The target is a DUF3783 domain-containing protein from Clostridium. Its site is a largely helical surface, with a hydrophobic patch bordered by polar loops, charged side chains and a short strand.

Target sequence: MLNNQKTVLVYGFSQEQSSVLNSDKYDTVIVSKEMINMKLKDIIDGLRFETFESNSSKEQVVVFNNFTDEELKIMLSIIKGISPNAIKAVVTPTSINWSFKYLVEHLVEEREWYKANAKK

Starting binder, a 77-residue minibinder: SEKIEKFMLEVLKLLFRLYFNGEDEEEINKLMKKIAKEFKVSYEDVVKLFEEFIEKVESGDFDEEDKFQLKKLKKKN

Structure prediction before any mutation:
Amino acid sequence: MLNNQKTVLVYGFSQEQSSVLNSDKYDTVIVSKEMINMKLKDIIDGLRFETFESNSSKEQVVVFNNFTDEELKIMLSIIKGISPNAIKAVVTPTSINWSFKYLVEHLVEEREWYKANAKK
Amino acid sequence: SEKIEKFMLEVLKLLFRLYFNGEDEEEINKLMKKIAKEFKVSYEDVVKLFEEFIEKVESGDFDEEDKFQLKKLKKKN
Repeated sequence: MLNNQKTVLVYGFSQEQSSVLNSDKYDTVIVSKEMINMKLKDIIDGLRFETFESNSSKEQVVVFNNFTDEELKIMLSIIKGISPNAIKAVVTPTSINWSFKYLVEHLVEEREWYKANAKK
Repeated sequence: SEKIEKFMLEVLKLLFRLYFNGEDEEEINKLMKKIAKEFKVSYEDVVKLFEEFIEKVESGDFDEEDKFQLKKLKKKN
């Protein structure tokens, strides 16, 4: 079961960029390179422990938990203004048990596949 | 430049507060005047940028790549 708390996970953004999304209507979590191997579930649940980081990502990433489609439309428009190439994802019953690092790697692979196969 | 980027981020904050947080337009106008003074630009220029962002939000214009990735993730078993 997904966590009902509205949460935005942010990785690789500057503090100024991240501050655009600050709101008391949801939690915003800054994911550090020391947290990249934590499961999404643990991050959303508020756990904060350092993992041994062997390979960090250079991507800018935003992950949404428990947002409506209408809210996502607004969020995606704003993020396009902040960082148009950022990776955007939602938490699913499958991905909630993934590490943040694994999620990012998965999304990078899908983006590269899409670029290779969608350009016509 | 860094100053232009910071200016744009401050305007994006106001847009987010208006559309996502539902803040009052009068309060947003006060903040636009503060931004104009802080960044030494005209109030008209702040309003123009704000209106450009509003148009993008209301159009719902998403990159096709972003739509593809989000749809794939929502459809996972």

Binder helix 1 lays L9, L12, L15, F16 and F20 across the patch, which includes target V20, M75, I78 and I82, while binder helix 4 reaches toward target A89 and Y114. All structures and outcomes described here are computed predictions that have not been verified by measurement. Each step makes replacements in the reference, the best binder so far, and is compared with it.

Step 1 combines K13R and F53Y. Binder K13 touches target V20 and hydrogen-bonds to target S19, while F53, in binder helix 3, has no steady contact. Predicted binding is stronger, and both replacements are kept. The arginine only grazes target S19 and V20, and the tyrosine rests against target G81. That added contact may contribute, but the two effects cannot be separated.

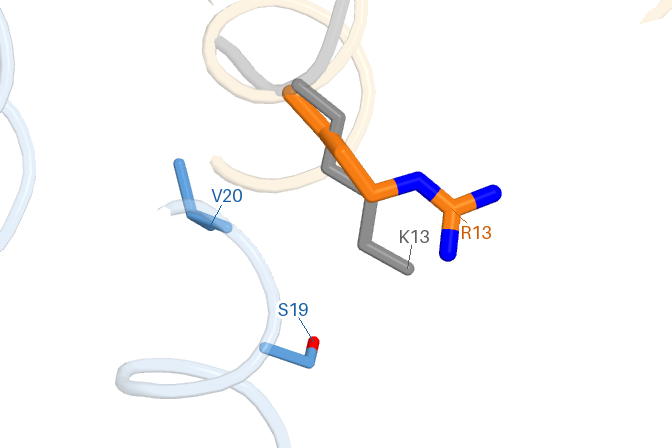
K13R beside target S19 and V20, with the old side chain gray, the new one orange and target residues blue. These views use one predicted model apiece and draw its polar contacts as dashes; the text goes by what most predictions agree on, which may be fewer bonds.

Step 2 makes M8R, at a helix 1 methionine with no lasting target contact. The variant outperforms the reference in silico and succeeds it. The arginine hydrogen-bonds to the backbone of target G81 and I82, probably because it can reach carbonyls exposed at the end of that helix. Binder R13 also gains hydrogen bonds to the backbone of target V20 and N22, although binder L15 leaves target I78.

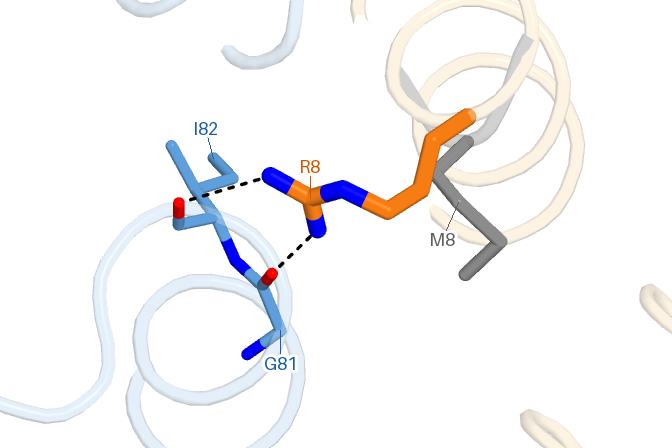
M8R beside target G81 and I82.

Step 3 pairs R13L, at the arginine bonded to target V20 and N22, with N77V, at the terminal residue that brushes target T92 and P93. Predicted binding is far weaker, and neither is kept. The leucine touches target V20 and the valine meets target W98, while binder R8 and L9 lose contacts. A leucine side chain cannot donate hydrogen bonds, which may loosen helix 1, though N77V could share the blame.

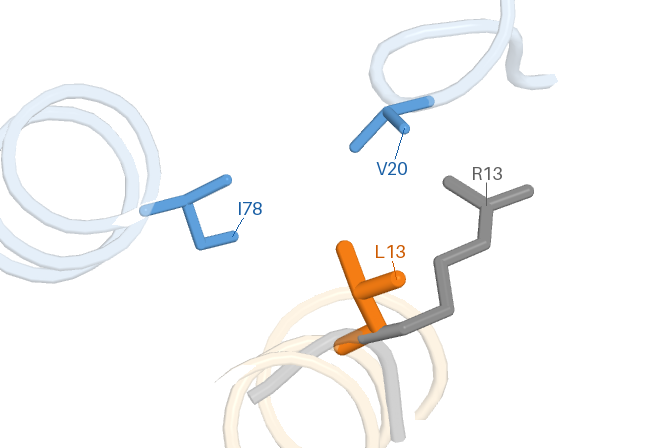
R13L near target V20 and I78, with the old binder laid onto the new pose.

In step 4, N21D alters a helix 1 residue that hydrogen-bonds to target S23 and, through its backbone, to target K25. Predicted binding is essentially unchanged, and the reference stays. Aspartate preserves both interactions, presumably because it resembles asparagine in shape.

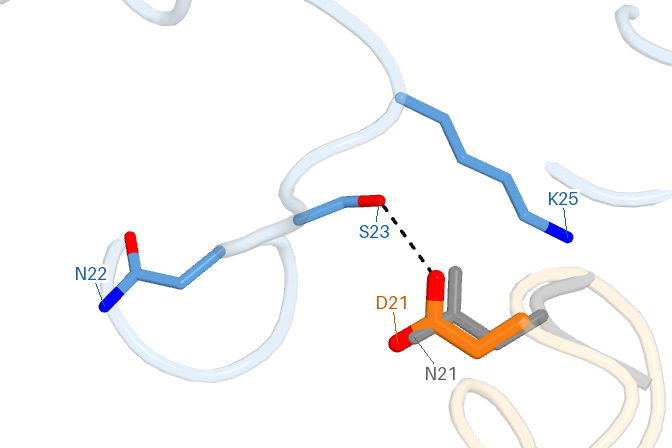
N21D beside target N22, S23 and K25.

Step 5 makes L70I in helix 4, where the leucine lies against target L76. The variant performs comparably in silico and is set aside. Isoleucine keeps that contact, suggesting that either hydrophobic shape fits.

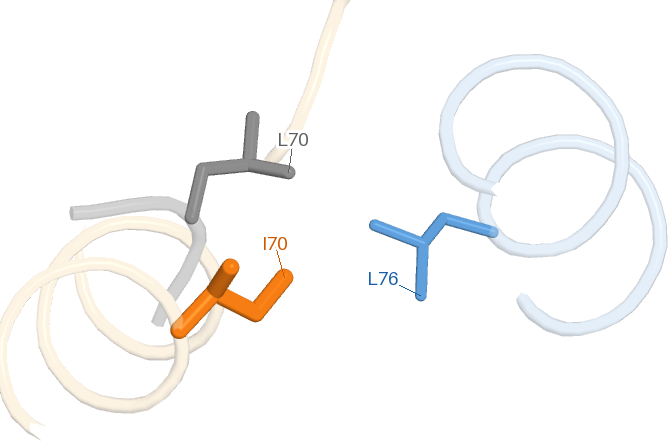
L70I beside target L76.

Step 6 combines F62T, at a loop residue resting on target K73, with L70N, at the leucine against target L76. Binding is about as likely, by the model, so the reference holds. The threonine merely skims target K80, and the asparagine target L76. The original hydrophobic contacts appear dispensable, unless a new one between binder L73 and target K88 compensates.

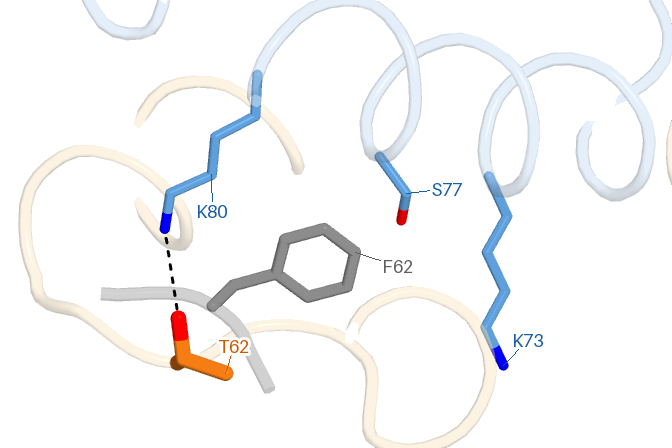
F62T near target K73, S77 and K80.

Step 7 introduces V57I in helix 3 and E65R in helix 4. The valine grazes target S77, and the glutamate target R111 and K115. The pair is expected neither to help nor to hurt and is dropped. The isoleucine settles on target S77 and the arginine on target R111, where repulsion between like charges may offset the closer fit.

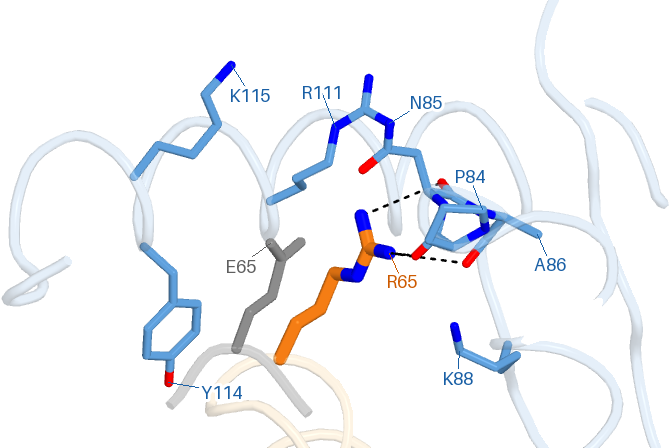
E65R near target K88, R111, Y114 and K115.

Step 8 makes N77Y at the binder's terminus, in faint contact with target T92 and P93. Predicted binding hardly moves, and asparagine stays. The ring only brushes target P93, so its bulk probably buries little surface.

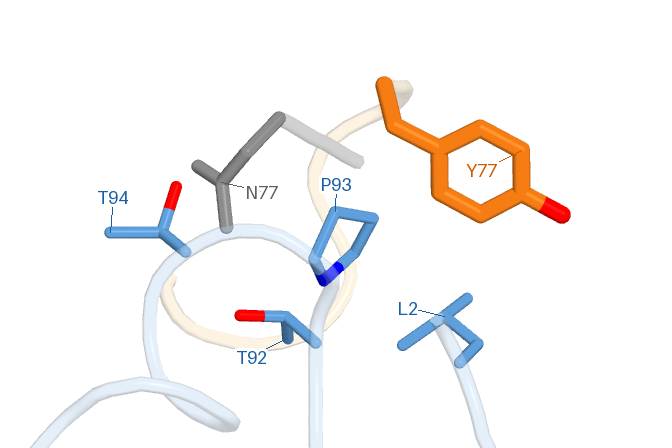
N77Y near target T92, P93 and T94.

Step 9 joins L12K and N21L in helix 1. The original leucine sits on target G81 and I82, and the asparagine bonds to target S23 and K25. The variant is far less likely to bind, by the model, and is discarded. It has no reliable bound arrangement from which to read contacts. Burying a charge in the hydrophobic patch and removing a polar partner from the target loop are both plausible causes.

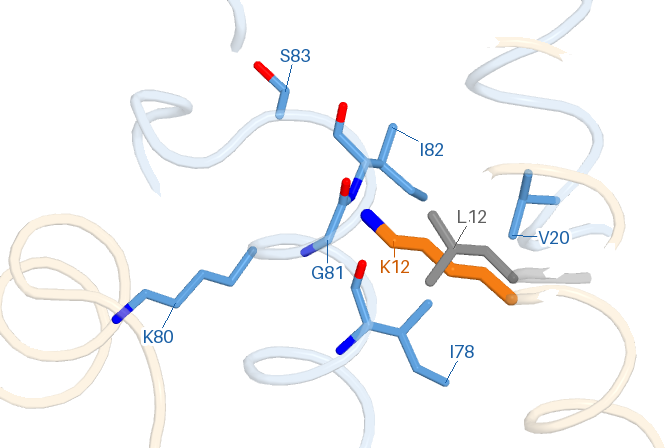
L12K near target I78, G81 and I82, with the variant laid onto the earlier design's pose.

Step 10 makes K74Y in helix 4, where the lysine scarcely reaches target D69. This is predicted to impair binding and is rejected. The tyrosine hydrogen-bonds to target D69 and lies against it and target L72, so the contacts do not explain the decline. Losing a positive charge near an aspartate may matter.

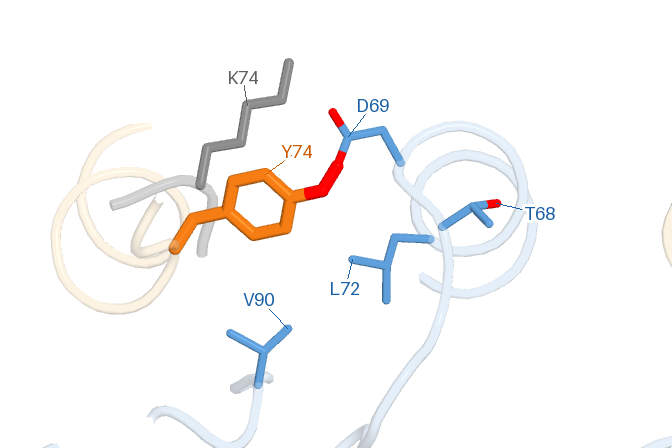
K74Y near target T68, D69, L72 and V90.

Step 11 combines R13K, at the arginine bonded to the target V20 and N22 backbone, with D63H, at a loop aspartate salt-bridged to target K80. The variant underperforms in silico and is not retained. The lysine touches target V20 without those backbone bonds, the histidine bonds to target S77, and binder D66 also loses its salt bridge to target K80. Losses at either site could be responsible.

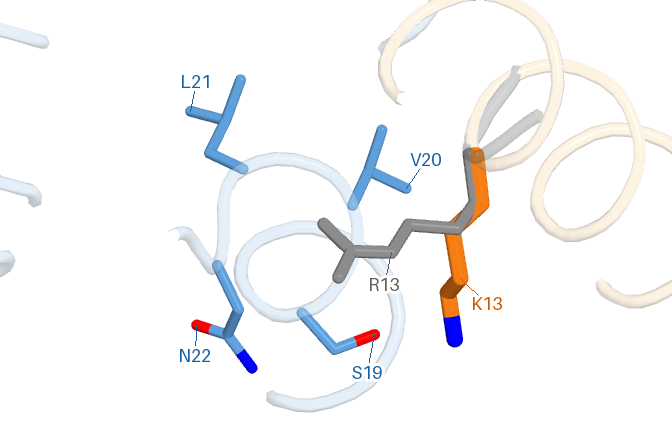
R13K beside target S19, V20, L21 and N22.

Step 12 pairs E5P, at a helix 1 glutamate that grazes target Q17, with K72A, at a helix 4 lysine salt-bridged to target E110. Together they are expected to hurt, and both are dropped. The proline has no steady contact, the alanine cannot form the bridge, and binder R13 shifts its hydrogen bonds to target S19. The missing charge pair or a helix distorted by proline could account for this.

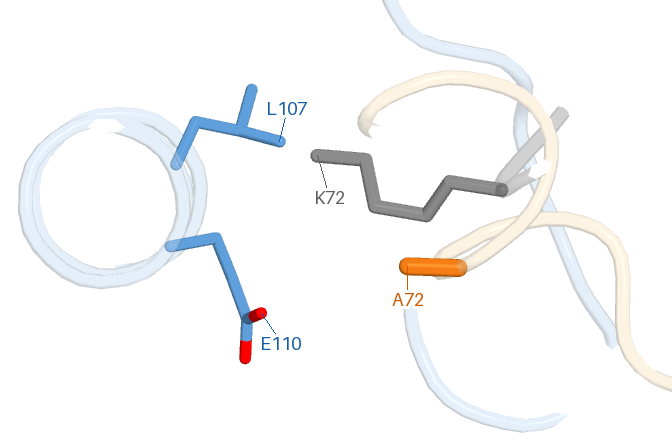
K72A near target L107 and E110.

In step 13, K6R replaces the helix 1 lysine that forms a salt bridge with target E16. Predicted binding is similar, and lysine stays. The arginine touches target E16 without the bridge, suggesting that this charge pair contributes little.

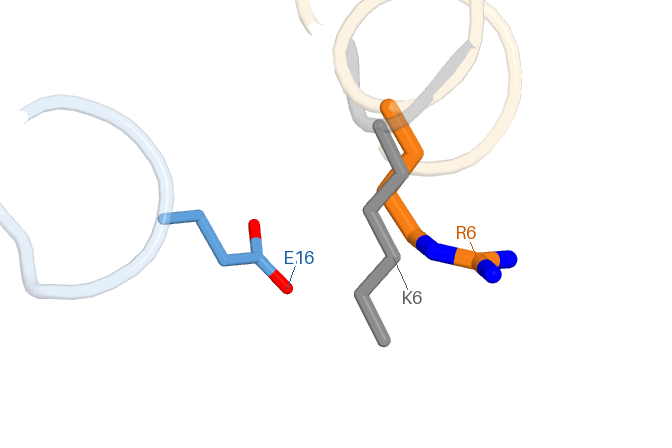
K6R beside target E16.

Step 14 makes F68Q and L73P in helix 4, where the phenylalanine meets target Y114 and the leucine meets target A89 and V90. The variant roughly ties in silico and is not adopted. The glutamine still touches target Y114, while the proline only skims target T92. Binder L70 gains contact with target A89, perhaps covering for the lost leucine.

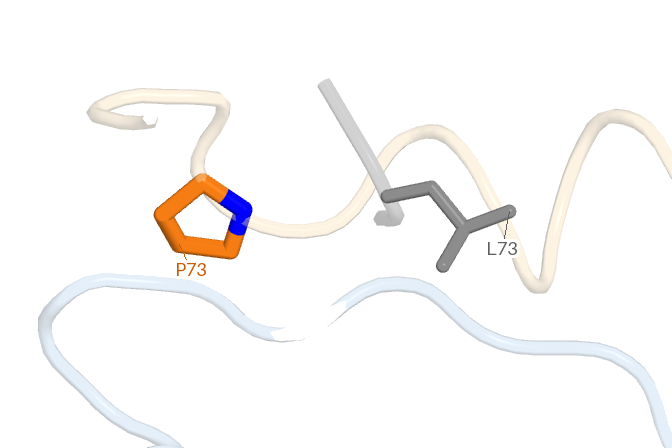
L73P, with the old binder laid onto the new pose and no target residue close enough to draw.

Step 15 combines K6Q, at the lysine paired with target E16, and Y19F, at a helix 1 tyrosine lightly touching target I74. No clear change in binding is predicted, and the reference stands. The glutamine has no steady contact, and the phenylalanine remains at the fringe of target I74. The salt bridge again appears dispensable.

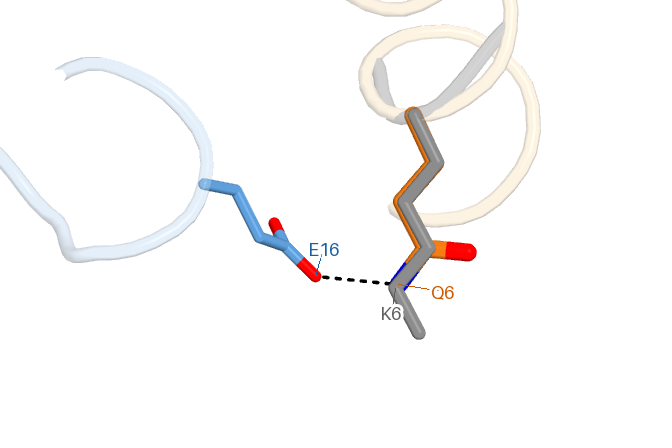
K6Q near target E16.

Step 16 applies R8Y and R13H to the arginines that bond to the target backbone at G81 and I82 and at V20 and N22, respectively. The pair is predicted to impair binding greatly and is rejected. The tyrosine makes no steady contact, and the histidine keeps the bond to target V20 but loses that to N22. Both probably lack arginine's reach as a donor, though their separate costs are unknown.

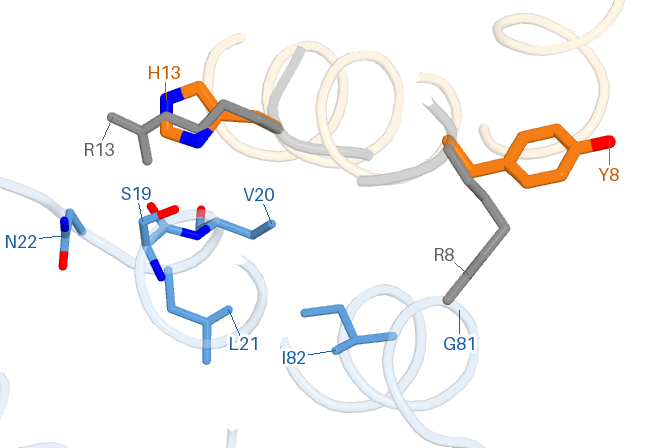
R13H and R8Y near target V20, N22, G81 and I82.

Step 17 makes F68R at the helix 4 ring lying against target Y114. This is predicted to improve binding, and the variant becomes the reference. The arginine retains that contact. Binder Q69 now touches target A89 and bonds to the target V90 backbone, binder D66 meets target L76, and binder L73 leaves target A89. The benefit may therefore come from a resettling of helix 4.

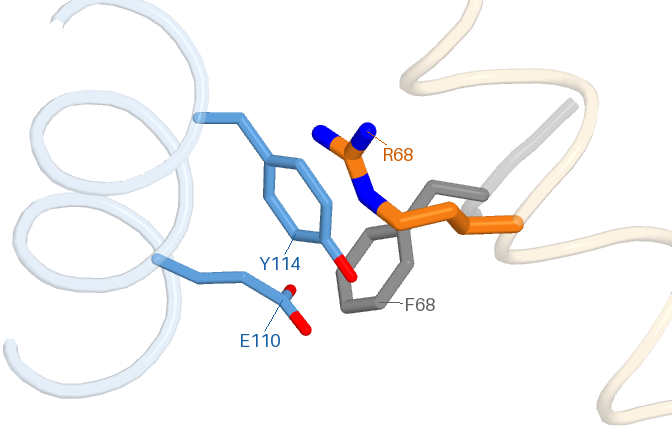
F68R near target E110 and Y114, with the old binder laid onto the new pose.

Step 18 combines Y19F and F20M in helix 1. The tyrosine grazes target I74, and the original phenylalanine contacts target K25, Y26, F67, E71, I74 and M75. Predicted binding is stronger, and both are kept. Binder F19 now rests on target I74, while binder M20 fits against target E71, I74 and M75 and bonds through its backbone to target K25. Binder N21 loses its bond to target S23. Since Y19F brings no gain alongside K6Q, the flexible methionine may let the neighboring ring approach, but F20M is not tested alone.

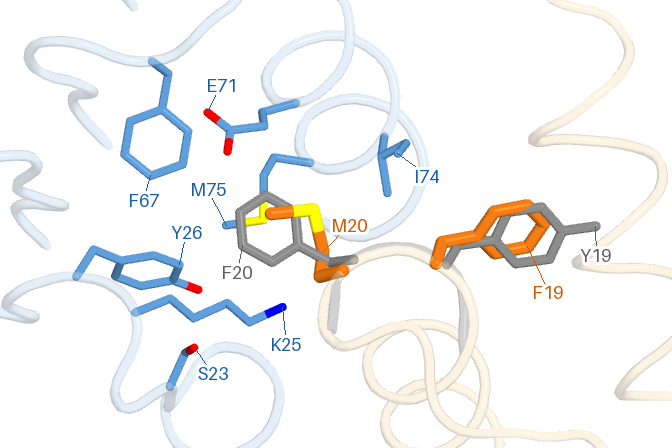
F20M and Y19F near target K25, Y26, E71, I74 and M75.

The best design is that of step 18, carrying M8R, K13R, Y19F, F20M, F53Y and F68R. Its predicted binding is far stronger than that of the starting binder, and its interface is modelled with confidence.

Final sequence: SEKIEKFRLEVLRLLFRLFMNGEDEEEINKLMKKIAKEFKVSYEDVVKLFEEYIEKVESGDFDEEDKRQLKKLKKKN

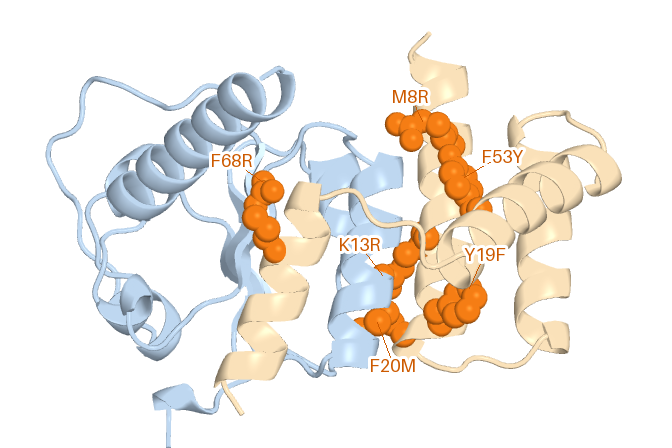
The final complex, with the target pale blue, the binder pale orange and side chains that differ from the start as orange spheres.

The predictions favor a binder whose helix 1 carries the interface. Hydrophobic side chains at binder positions 9, 12, 15 and 16 cover target V20, M75, I78 and I82, with phenylalanine at 19 and methionine at 20 together extending over target I74. Arginines at binder positions 8 and 13 flank this patch and hydrogen-bond to the target backbone. In binder helix 4, arginine is preferred at 68 and lysine over tyrosine at 74, while binder positions 6, 62 and 70 tolerate the replacements tried. The predictions disfavor giving up either helix 1 arginine, placing a charge at binder position 12, a hydrophobe at 21 or a proline at 5, and removing the charges of binder D63 or K72, although each of these cautions rests on paired replacements.